# Fitting a nanobody to the strands of a gamma-butyrobetaine hydroxylase-like domain

The surface this nanobody covers is made mostly of beta strands, with hydrophobic side chains lying among charged ones. It belongs to a gamma-butyrobetaine hydroxylase-like N-terminal domain-containing protein from a Planctomycetaceae bacterium.

Target sequence: MPTVEPTQLTRLDDGALRIAWSNGEVRKYTVQELRSRCPCATCRQEAVASDAEMFPVLSVGGQEKLQIVRMTPMGNYAYAIEFSDGHNTGIYSLTLLVSLGEPDQ

Starting nanobody: QVQLVESGGGSVQAGGSLRLSCAASGNVDRLLEMGWFRQGPGKEREGVASIDLRRGTTYYTDSVKGRFTISQDNAKNTIYLQMNSLKPEDTAMYFCAGNEIAIAGVIKPNFFNYWGRGTQVTVSS

Residues are numbered sequentially along each chain, not by an antibody scheme. At the start, the binder's CDR3 loop lies against two stretches of the target, P6 to R11 and V69 to P73, while CDR2 faces target R70 and E82. All mutations are in the binder. Structures and outcomes alike come from prediction, and nothing here is measured.

## CDR3 along the V69 to P73 strand

What does V106A do? The binder's V106 rests against target P73, at one end of the interface. The variant ranks worse than the starting design. Alanine only grazes the proline, so the two methyl groups it lacks probably supply useful hydrophobic contact.

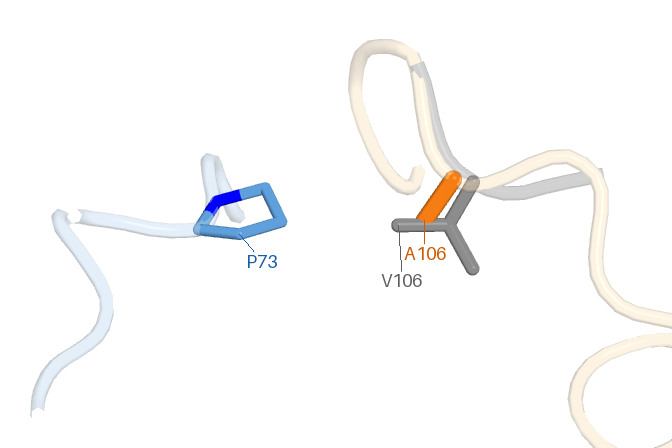
V106A beside target P73, with the old side chain gray, the new one orange and target residues blue. Only one of the repeated predictions is pictured each time, with dashes for its possible hydrogen bonds; the text goes by what most predictions agree on, which may be fewer bonds.

How does T57A+N99Y+I101L fare? Binder T57 and N99 only brush target R70 and L9, respectively, while I101 packs against R11, R70 and M71. This combination ranks far worse, and the model cannot place it with confidence. A bulky tyrosine or a differently branched residue at 101 might disturb CDR3, but the mutations cannot be judged separately.

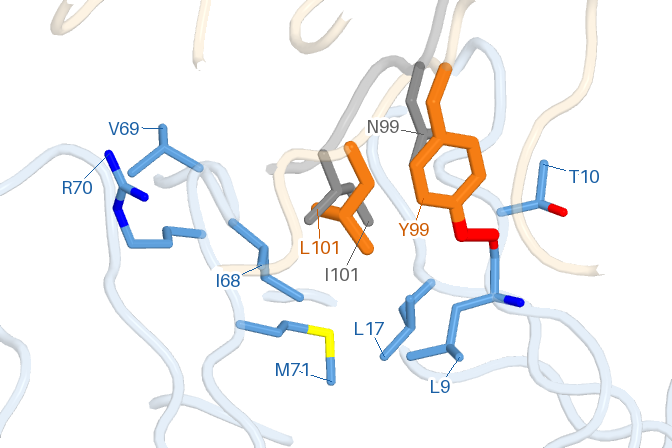
I101L and N99Y with target L9, T10, L17 and I68 to M71.

What happens with A104Y? The binder's A104 touches target T72 and hydrogen-bonds to M71, backbone to backbone. Tyrosine ranks far worse, leaving no reliable pose. Backbone pairing holds this position close to the target, where a large ring probably has no room.

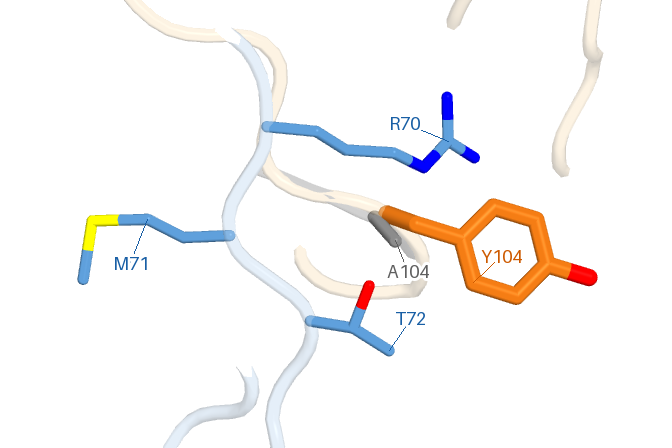
A104Y with target R70, M71 and T72.

And A102V? Binder A102 pairs its backbone with target V69 and M71 and lies against R70. The variant ranks better and becomes the best design so far. Valine keeps all those contacts, and the neighboring I101 now reaches target I68. Because beta-branched residues favor an extended backbone, valine may steady the loop in the shape needed for strand pairing.

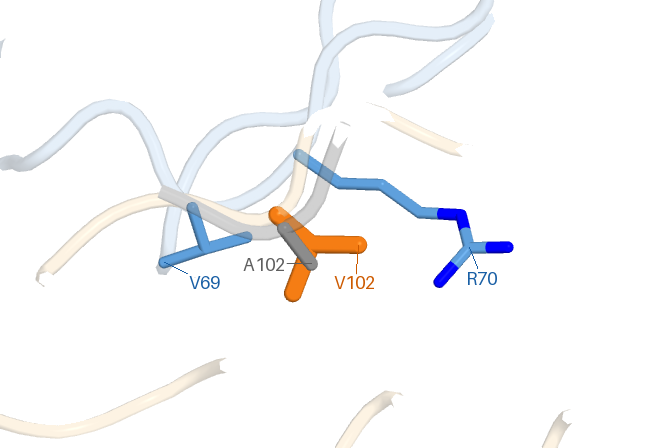
A102V next to target V69 and R70.

What does I101M change? With V102 in place, binder I101 contacts target I68, V69 and M71. The ranking stays about level, so isoleucine is retained. Methionine gives up I68, keeps V69 and M71, and extends to L9, T10 and L17. Its wider reach may be offset by the cost of ordering a more flexible side chain.

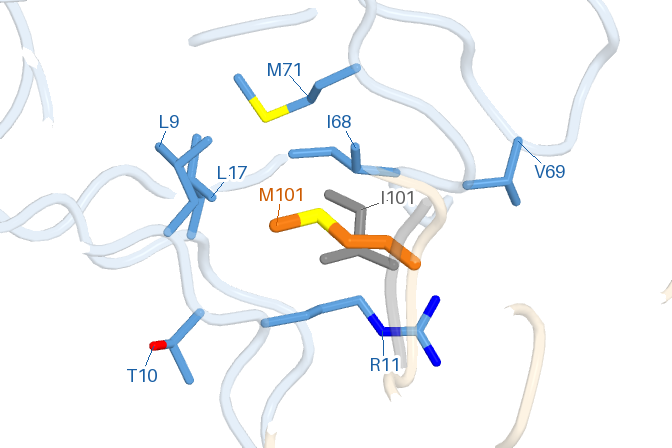
I101M among target L9 to R11, L17, I68, V69 and M71.

## The P6 to R11 stretch and the charges around R70

How does the interface respond to F111N+N113Q? The binder's F111 lies across target P6, T7, Q8 and L9, while N113 hardly reaches T10 and R11. The pair ranks better, and both mutations are carried forward.

N111 hydrogen-bonds to the backbone of target L9, and Q113 to that of R11. Elsewhere, binder Y59 loses its hydrogen bond to R70, I103 leaves L9, and R30 comes near the like-charged R11. The new backbone bonds may outweigh these costs, although neither mutation is tested alone.

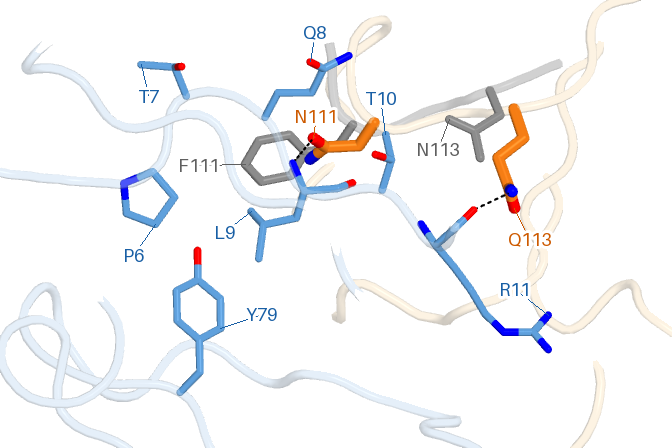
F111N and N113Q along target P6 to R11, with Y79.

What about D52Q+R55Y in CDR2? Binder D52 forms a salt bridge with target R70. Binder R55 packs against that same arginine, despite their shared charge, and forms a salt bridge with E82. The variant ranks far worse, with no dependable placement on the target. Both replacements are neutral, so the loss of charge pairing is a likely cause.

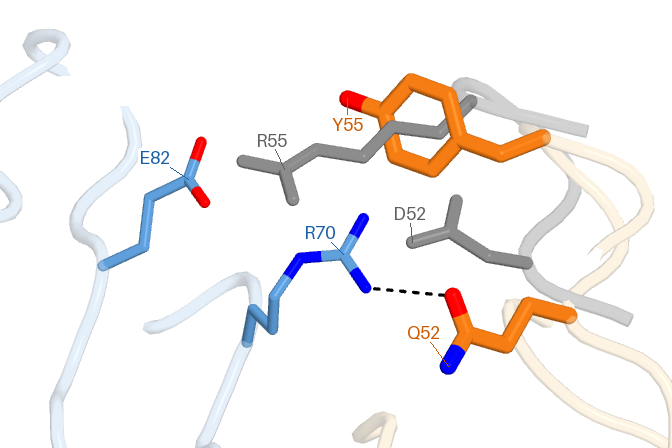
R55Y and D52Q facing target R70 and E82.

Where does I101F+N111L lead? In the best design so far, I101 touches target R11, I68 and M71, and N111 bonds to the L9 backbone. It leads to a far worse rank. F101 contacts R11 and V69 but neither I68 nor M71, and L111 lies on Q8 and L9 without the hydrogen bond. Binder I103 shifts from M71 to L9, and N110 swaps its hydrogen bond from Q8 to T7. The rigid ring may displace the loop, though the leucine could also contribute.

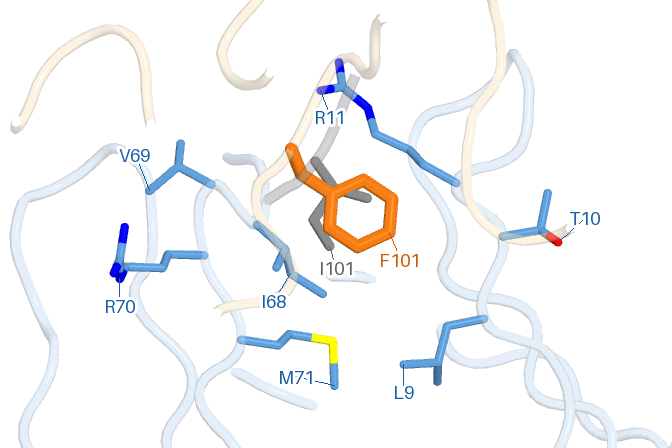
I101F with target L9 to R11 and I68 to M71.

What comes of R30Q+D52N+N111D? Binder R30 sits near target R11, D52 pairs with R70, and N111 bonds to the L9 backbone. Together the mutations rank far worse, and the predicted arrangement is uncertain. Any relief of repulsion at 30 may be swamped by neutralizing D52, or by placing at 111 an aspartate that cannot donate a side-chain hydrogen bond.

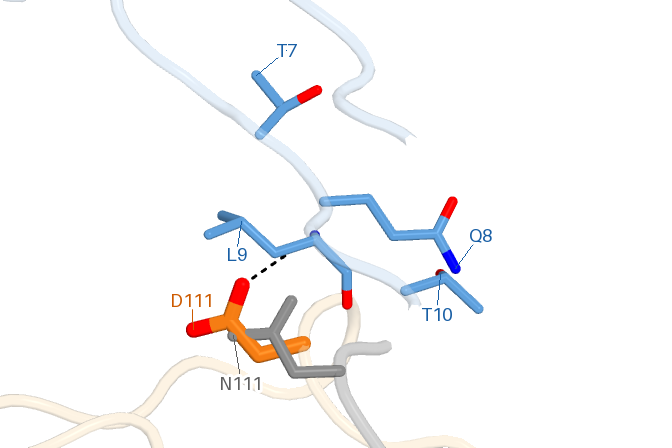
N111D beside target T7 to T10.

## Around V69, M71 and P73

How does L32K+V102I+A104G compare? The binder's L32 covers target V69, while V102 and A104 make the backbone bonds to V69 and M71. It ranks far worse than the best design so far, and no convincing complex emerges. Lysine brings charge to a hydrophobic contact and glycine loosens the paired strand. Either could be responsible, and the effect of isoleucine is unresolved.

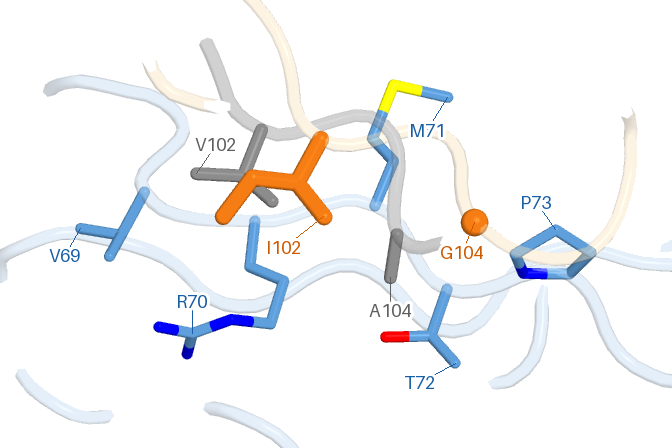
V102I and A104G along target V69 to P73.

What is the effect of L32I+R55K+I101Q? Binder L32 touches target V69, R55 contacts R70 and E82, and I101 meets R11, I68 and M71. Again the rank is far worse and the pose unreliable. The first two mutations preserve chemical character, which makes a polar glutamine in largely hydrophobic surroundings a natural suspect, though an unproven one.

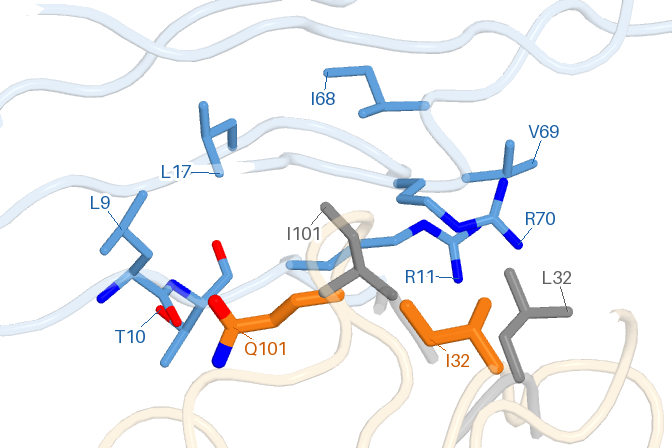
I101Q and L32I, laid onto the earlier design's pose, with target L9 to R11, L17 and I68 to R70.

What follows from D52N+V106A? The original binder residues provide the salt bridge to target R70 and the packing against P73. The variant ranks far worse and cannot be positioned confidently. V106A alone causes a smaller drop in the starting design, which suggests that losing the charge at 52 adds to the damage, even though asparagine has nearly the shape of aspartate.

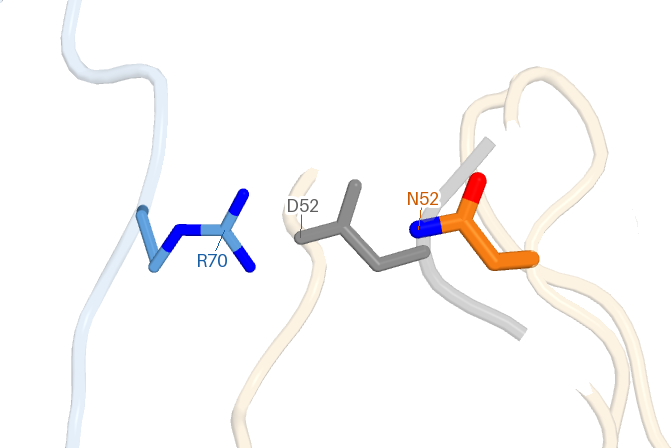
D52N opposite target R70.

How about I101M+I103L+V106P? Binder I101 contacts target R11, I68 and M71, I103 contacts M71, and V106 contacts P73. This set ranks worse. M101 spreads over L9, T10, R11, L17 and M71, and L103 stays on M71, but P106 makes no consistent contact. Since I101M alone makes little difference in an earlier design, losing P73 is a plausible explanation, in line with V106A.

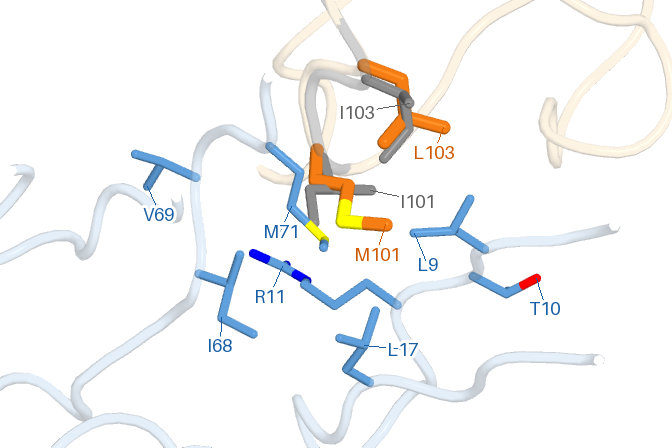
I101M and I103L with target L9 to R11, L17, I68, V69 and M71.

## Across both stretches, from R11 to R70

What does R30Y+A104V+N111F bring? Binder R30 lies near the like-charged target R11, A104 bonds to M71 and touches T72, and N111 bonds to the L9 backbone. The variant ranks better and takes over as the best design so far.

Y30 packs against R11 without the repulsion. V104 keeps the contacts of alanine and adds R70, and the restored F111 again covers P6 to L9. Binder I101 gains R70, I103 moves from M71 to L9, and N110 lets go of Q8. Broader packing and less repulsion probably help, but no single mutation can be credited. Evidently N111 is not essential in this setting.

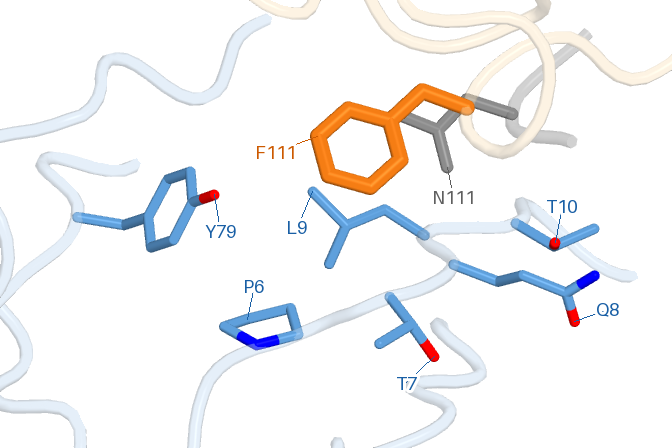
N111F over target P6 to T10, with Y79.

What results from Y30Q+D52K+V102I? The binder's Y30 leans on target R11, D52 pairs with R70, and V102 bonds to the backbone of V69 and M71. The rank is far worse, with no trustworthy pose. Lysine at 52 would turn attraction to R70 into repulsion, which seems the likeliest problem, although the other mutations may add to it.

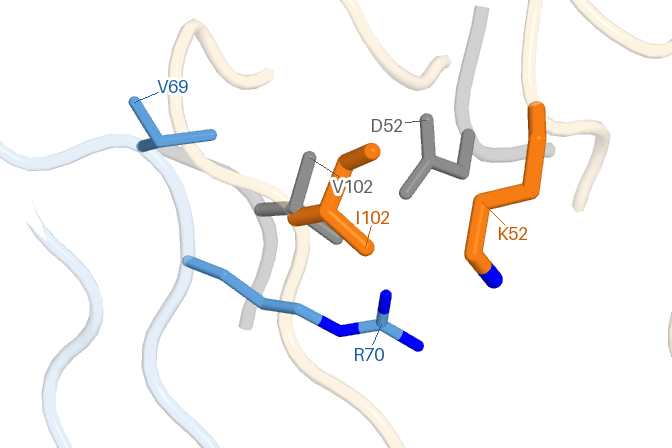
V102I and D52K near target V69 and R70.

What does V104G do on its own? Binder V104 packs against target R70 and T72 and holds a backbone bond to M71. Glycine ranks far worse. It keeps no stable contact, not even the backbone bond, and binder I101 loses I68. With the tyrosine result, this suggests that 104 needs a small side chain: enough to pack and restrain the backbone, but too little to crowd the target.

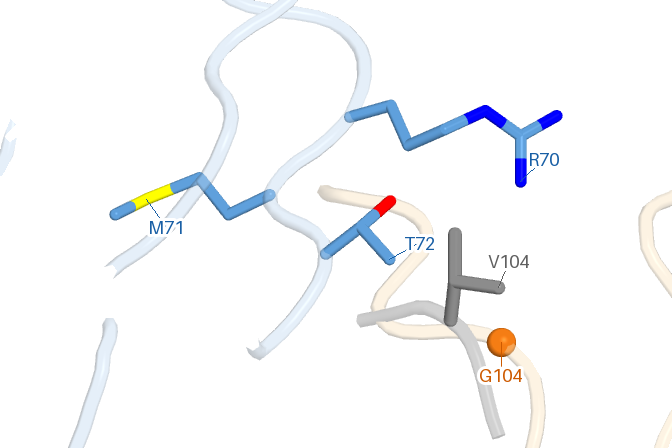
V104G alongside target R70, M71 and T72.

How does D52Q+Q113W turn out? Binder D52 pairs with target R70, while Q113 touches T10 and bonds to the R11 backbone. The pair ranks far worse, and the model settles on no clear placement. Glutamine at 52 removes the salt bridge, and tryptophan may be too bulky to reproduce the bond at 113.

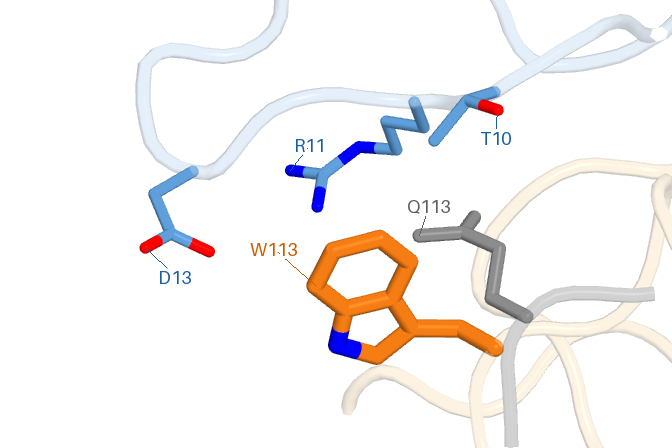
Q113W near target T10, R11 and D13.

What happens with E100D+I103Y+N110T? Binder E100 packs against target R11 and forms a salt bridge with it, I103 touches L9, and N110 skims T7 to L9. This variant ranks far worse. Yet D100 keeps the salt bridge, Y103 contacts both L9 and M71, and T110 bonds to the T7 backbone. The contacts do not explain the drop.

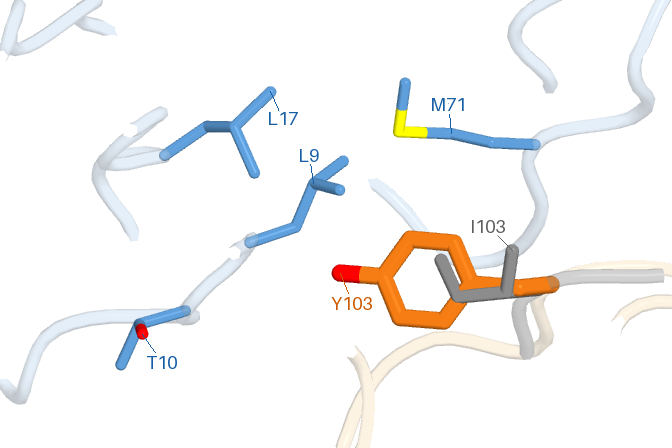
I103Y among target L9, T10, L17 and M71.

## What the target wants

The best design overall carries R30Y+A102V+A104V+N113Q relative to the start, with position 111 back at phenylalanine. It ranks far better than the starting nanobody, and its interface is predicted with confidence.

Final sequence: QVQLVESGGGSVQAGGSLRLSCAASGNVDYLLEMGWFRQGPGKEREGVASIDLRRGTTYYTDSVKGRFTISQDNAKNTIYLQMNSLKPEDTAMYFCAGNEIVIVGVIKPNFFQYWGRGTQVTVSS

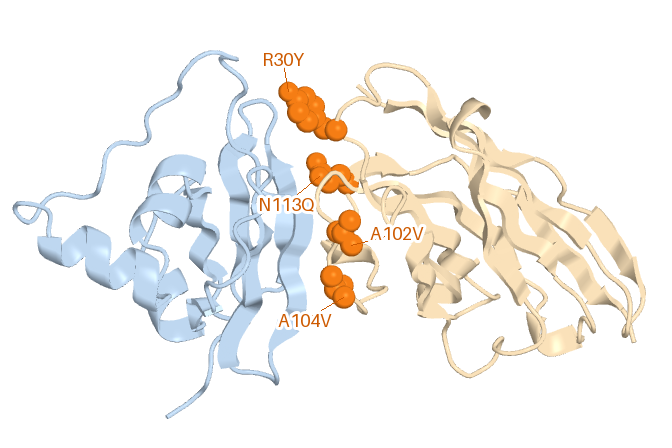
The final complex, with the target pale blue, the binder pale orange and side chains that differ from the start as orange spheres.

The predictions favor a CDR3 that pairs backbone to backbone with target V69 and M71 through binder positions 102 and 104, both valine in the best design. Around this core they favor aliphatic side chains: isoleucine or methionine at 101, isoleucine at 103 against L9, valine at 106 against P73, and L32 against V69.

Along the other stretch, the preferred design uses F111 over P6 to L9, Q113 to bond with the R11 backbone, and Y30 and E100 against R11, though none of these is tested singly. In CDR2, the predictions favor keeping D52 opposite R70 and R55 opposite E82. Every variant that replaces D52 ranks far worse, albeit always alongside other mutations.

The clearest things to avoid are glycine or tyrosine at 104 and alanine at 106. Combinations that put an aromatic ring at 101 or 103, or a polar residue at 32 or 101, are also disfavored. Extra contacts alone do not guarantee a better predicted fit.